The target is a carrier domain-containing protein from Kitasatospora, possibly represented here by a single domain. Its binding site is largely helical, with an adjoining loop, and offers hydrophobic side chains bordered by charged ones. The structures and effects described here are computed, so they are plausible predictions that no measurement has verified.

Target sequence: MTDQPAQTSPLHLRVAEMAVAASDGSLPLDGVVAGTATFADFGMSSLSFLRLIDSLENEFGIYVDLEEAAGTLTTVDGLLRYMDGQGIDVHAG

Starting design: SEELRRIERELRALQEEFREFKAEFMEFLRRYDEMSADEQEENEPELERYEARLEEYFDRAEELVARRAAA

Here is the predicted structure of the unmutated complex.
């Protein structure tokens, strides 16, 4: 059984992996997991970000309006906080 | 206030436009993802036009959010 760092949950890792997949592998997974910079700072395009949002909506049944997509969902932690507010159990594990 | 209500109405209208645009763009992306590398290169100008429209939607939303915060 693999221990994860206190700040990295299974869902945190899953969402980081989804972000890397949405960018066709161009984002650095280690940096995205650690949250050392925003997706845009790591070079994520608006296209890749839209793909990530679509994937999250489809997998978790959440809704992300344009206002949220345009401003506040810039890191995995930000996404998890938003998902928590939408009723997703982000602490299960 | 009347300014705040106008901004909120504009945000709702923008969200509705964006929903339709997103559906169109995601459909294009499904076709694009199935293209060969050569076909993708040929269609890159259209992809770039979609990306520019996407960025415009984000810019418009950010502006309206900033106006709301200032109102």

The binder is a 71-residue minibinder that meets the site with two helices. Its L14, F18, Y57, F58 and A61 gather around target L66, while its F25, M26, L29 and L54 cover target L47 and L50. Binder K22, D33 and R68 form salt bridges with target E57, R51 and E67, respectively. Each variant mutates the running best, initially this design, and is compared with it.

The D33P/E51N variant's predicted engagement with the target remains steady. Proline at binder position 33, in the first helix, gives up the salt bridge to target R51. In the second helix, N51 only grazes target L47, against which the glutamate packed. Binder K22 gains contact with target D54. The lost contacts appear dispensable or compensated, and the starting design stays the running best.

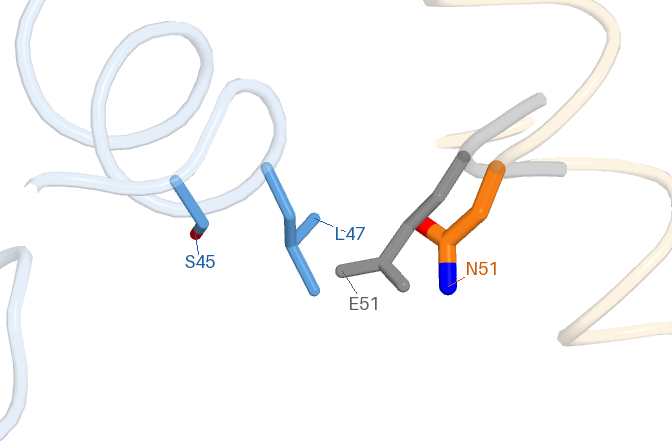
E51N beside target S45 and L47, with the old side chain gray, the new one orange and target residues blue. Dashes in these pictures mark polar contacts in a single prediction; some don't hold up in repeat predictions, and the text doesn't count them.

L14R/A61G has a neutral influence on predicted binding. The binder's leucine and alanine, one on each helix, both packed against target L66, which the arginine and glycine scarcely reach. Binder Q15 now packs there, perhaps making up the difference. Neither mutation is kept.

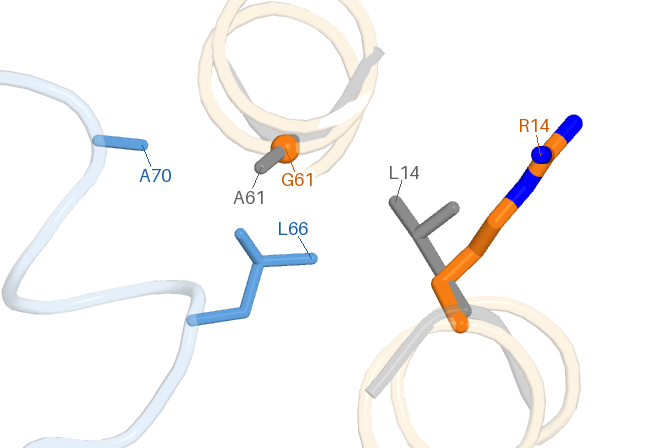
A61G and L14R with target L66 and A70.

In the M26R/F58Y variant, the modelled bond with the target is much weaker than in the running best. Binder R26 forms salt bridges with target D54 and E57, but loses the methionine's packing on target L50. Binder Y58 retains most of the phenylalanine's neighbors, exchanging target F49 for A69. Both mutations bring polar groups to hydrophobic surfaces, a cost that the new salt bridges apparently cannot repay.

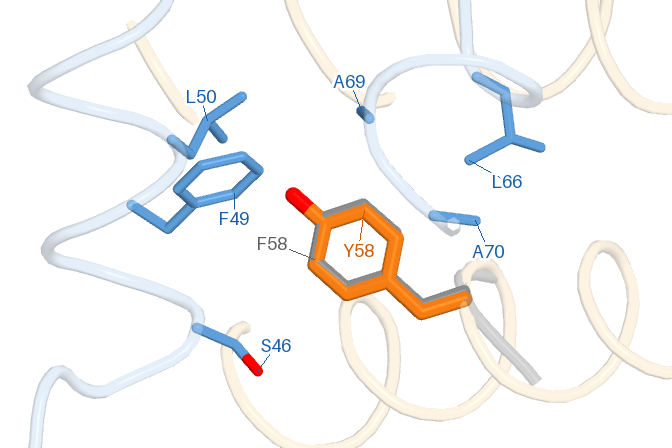
F58Y among target S46, F49, L50, L66, A69 and A70.

Following L54K/F58L, the binder is expected to bind far less tightly, and it has no reliable modelled position on the target. Binder L54 lay against target S46 and L50, and F58 reached from target S46 and F49 to L66 and A70. Adding a charge and removing an aromatic ring plausibly disrupts this central patch, although the two effects cannot be separated.

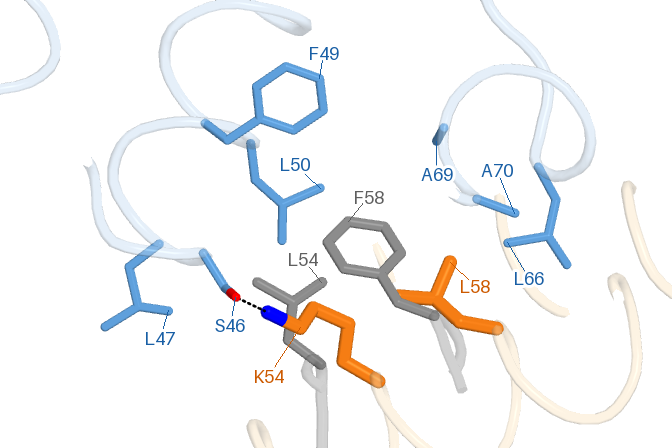
F58L and L54K with target S46, L47, F49, L50, L66, A69 and A70.

Once L29K/D33R is made, the binder is predicted to grip the target much more loosely. Binder K29 trades packing on target L47 and R51 for a salt bridge to D54. Binder R33 makes no lasting contact, and its charge now matches that of the former partner, target R51. Binder K22, F25 and M26 all leave target L50. Although binder F58 and E62 gain contacts, the added positive charges seem to unseat the first helix.

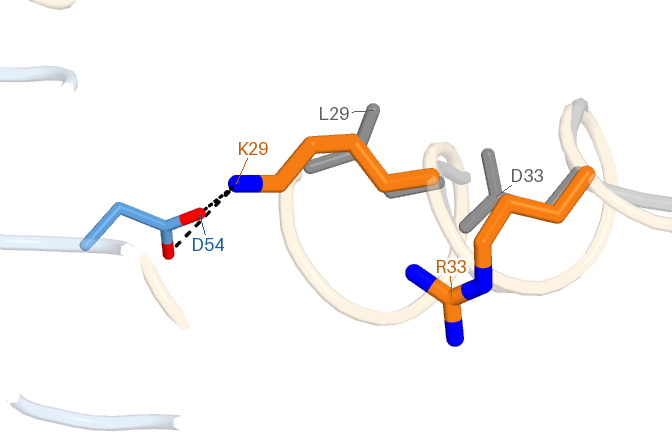
L29K and D33R near target D54, with the old binder laid onto the new pose.

The L14M/E55W variant is predicted to bind less strongly than the running best. Binder M14 packs on target L66 as the leucine did. W55, however, loses the glutamate's hydrogen bond to target S46 and finds no stable contact for its large ring, while binder V65 leaves target E67. These losses may explain the decline.

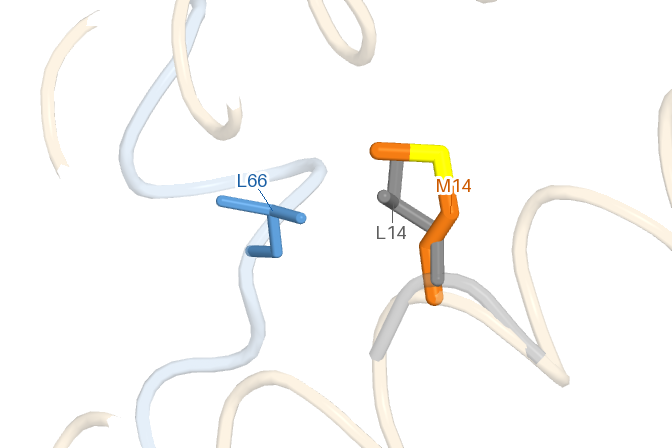
L14M against target L66.

The L11I/V65L variant's engagement with the target likely intensifies. The mutated residues behave much as before: binder I11 only brushes target E67, and L65 packs against it. The differences lie nearby. Binder Q15 exchanges hydrogen bonds to target Y63 and the L66 backbone for one to the E67 backbone, and binder R19 gains packing on target Y63 and a salt bridge to D65. These conservative mutations may let the first helix settle better against the target's loop. Both are carried forward in the new running best.

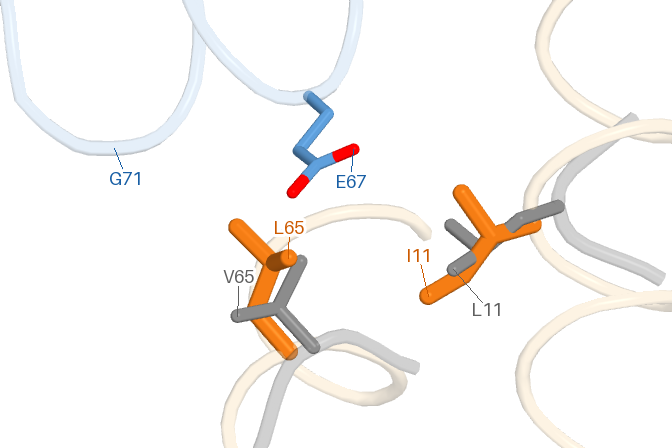
V65L and L11I near target E67 and G71.

E51R/E55Y strongly disfavors binding in the prediction, which finds no dependable placement for the binder. In the running best, binder E51 packs on target L47 and E55 lies at the margin of target S46. Replacing both acids with larger side chains, one positive, may upset the fit or charge balance at this edge. The modest original contacts do not explain so large an effect.

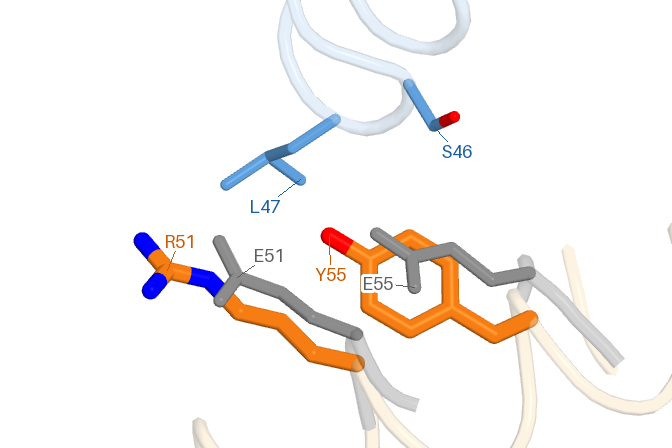
E55Y and E51R with target S46 and L47.

In the I11N/D33W variant, the computed bond with the target is far weaker. Binder N11 gains a hydrogen bond to target E67, and W33 packs on target R51 in place of the salt bridge. Meanwhile, binder Q15 returns to the target's L66 backbone, and R19 loses its packing on target Y63 and its salt bridge to D65. Since D33P/E51N tolerates losing the bridge to R51, the tryptophan's bulk or the disturbed loop contacts are likelier causes.

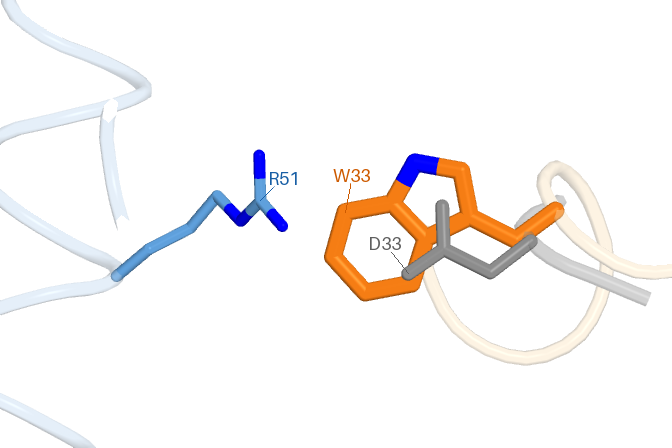
D33W beside target R51.

Following R19Q/Y57F, the binder is predicted to bind much less tightly. Binder Q19 still packs on target Y63 and hydrogen-bonds to it, but a neutral amide cannot form the salt bridge to target D65. Binder F57 has only slight contact with target L66, where the tyrosine packed, and Q15 reverts to its starting hydrogen bonds. Losing the charge and loosening the packing may both contribute.

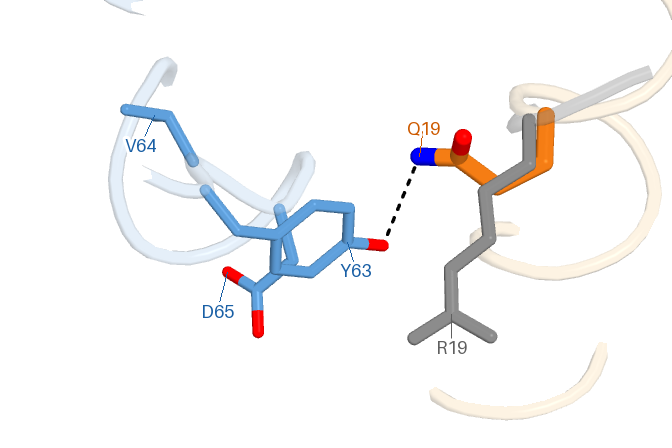
R19Q with target Y63, V64 and D65.

Once R19M/F58Q is made, the modelled grip is far looser than that of the running best. Binder M19 packs on target Y63 but forms neither the arginine's hydrogen bond nor its salt bridge. Binder Q58 keeps none of the ring's contacts with target S46, L66, A69 and A70, and Q15 loses its backbone hydrogen bond. A flexible, polar side chain seems a poor filling for this mostly hydrophobic hollow.

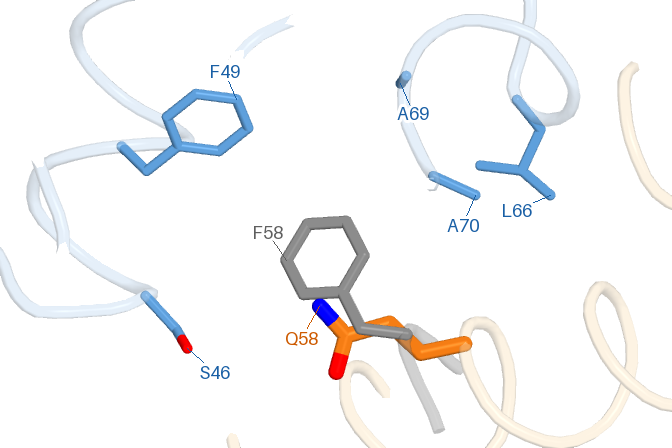
F58Q with target S46, F49, L66, A69 and A70.

It seems from the prediction that the F58L/R68S variant binds much less strongly. Binder L58 is hydrophobic, yet packs only on target A70, and S68 cannot replace the arginine's salt bridge to target E67. Binder Q15 and R19 also lose contacts around the loop. Hydrophobicity alone may be insufficient at position 58, though the lost bridge could share the blame.

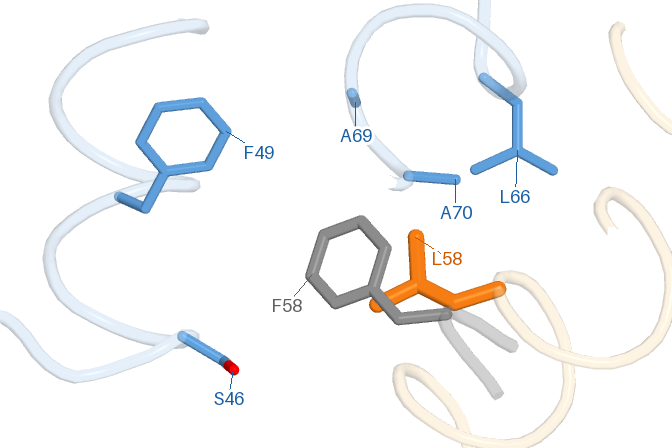
F58L with target S46, F49, L66, A69 and A70.

The Q15E/R19L variant's engagement with the target likely fades. Binder E15 hydrogen-bonds to target Y63 and the L66 backbone, but places a negative charge close to target D65. Binder L19 keeps only the packing on Y63, and Y57 leaves target L66. An attraction to D65 has become a repulsion, which probably outweighs the new contacts.

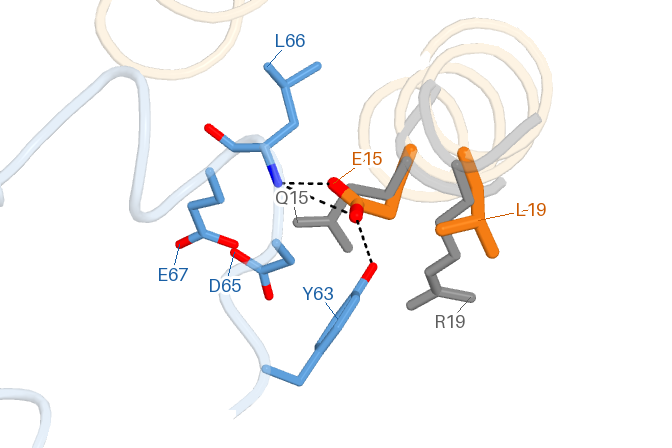
Q15E and R19L with target Y63, D65, L66 and E67.

I11K/F18P markedly disfavors predicted binding. Binder K11 makes no persistent contact, despite the nearby target E67. P18 still touches target L66, but proline lacks a backbone NH and tends to kink a helix. Such distortion would fit the rearrangement: binder L14 and Q15 lose their contacts, while K22 reaches target V64 and L66 and R30 pairs with target D54.

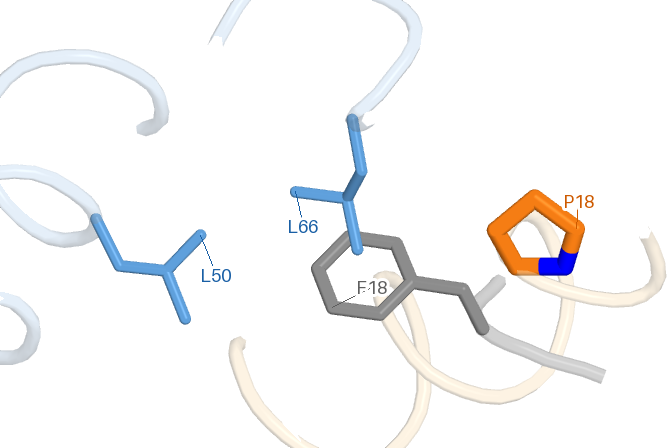
F18P near target L50 and L66.

In the L29Q/Y57N variant, the predicted bond is about as strong as in the running best. Binder Q29 leaves target L47 but packs on R51 and hydrogen-bonds to it, while N57 scarcely meets target L66. Binder F18, F21 and Y50 gain packing on target D65, L50 and L47, respectively, perhaps offsetting contacts lost by binder Q15, R19 and D33. This tolerance suggests that reduced packing at position 57 is not the main problem in R19Q/Y57F. The running best is unchanged.

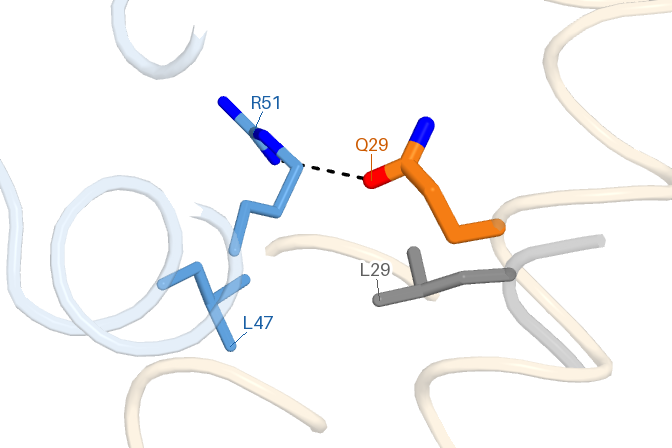
L29Q with target L47 and R51.

Following D33F/F58I, the binder is expected to bind far less tightly. Binder F33 replaces the salt bridge with packing on target R51, which binder L29 no longer contacts. I58 merely skims target S46, L66 and A70, and binder R19 loses its packing on target Y63. The short, branched isoleucine probably cannot span the surface that the flat ring covered.

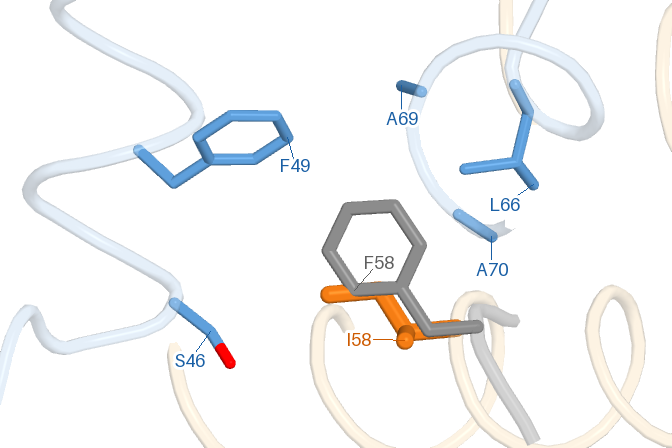
F58I with target S46, F49, L66, A69 and A70.

Once Q15N/E62H is made, the binder is predicted to grip the target more tightly. The shorter amide of binder N15 still packs on target D65 and now hydrogen-bonds to the backbone of both L66 and E67. Binder E62 hardly reached target A70, whereas H62 packs on it and hydrogen-bonds to its backbone. Binder I11 now packs on target E67, and L65 shifts from E67 to A70. Each helix thus appears better anchored, though neither mutation can be credited alone. Both are kept.

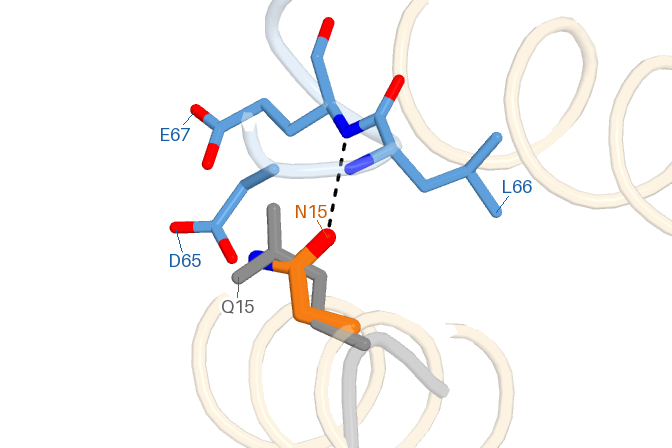
Q15N with target D65, L66 and E67.

The best design overall is L11I/Q15N/E62H/V65L, which has a confidently modelled interface and is predicted to bind more tightly than the starting design.

Final design: SEELRRIEREIRALNEEFREFKAEFMEFLRRYDEMSADEQEENEPELERYEARLEEYFDRAHELLARRAAA

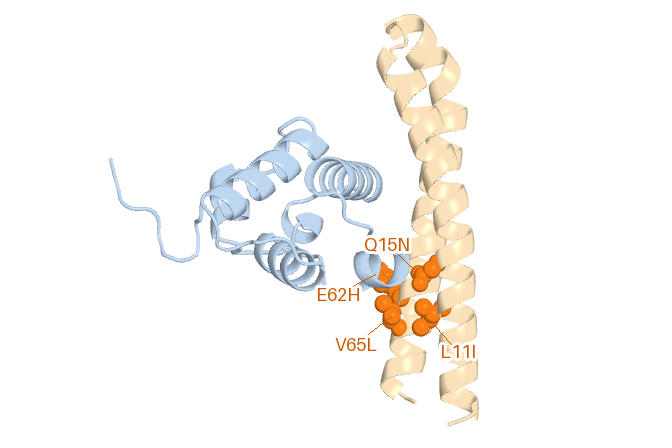
The final complex, with the target pale blue, the binder pale orange and side chains that differ from the start shown as orange spheres.

For this target, the predictions favor a hydrophobic center, with binder F25, M26 and L54 covering target L50, F18 against target L66, and phenylalanine at position 58 spanning target S46, F49, L66, A69 and A70. Every variant replacing F58 fares far worse, although each carries a second mutation. Around this center, they favor a short, neutral amide at position 15 and histidine at 62 to hydrogen-bond with the target's backbone, aliphatic residues at 11 and 65, and arginine at 19 beside target Y63. Binder positions 14, 29, 33, 51, 57 and 61 tolerate some substitutions, without predicted gain. The predictions disfavor variants that put positive charges at 26, 29 or 54, an acid near target D65, proline at 18, or bulky aromatics at 33 or 55.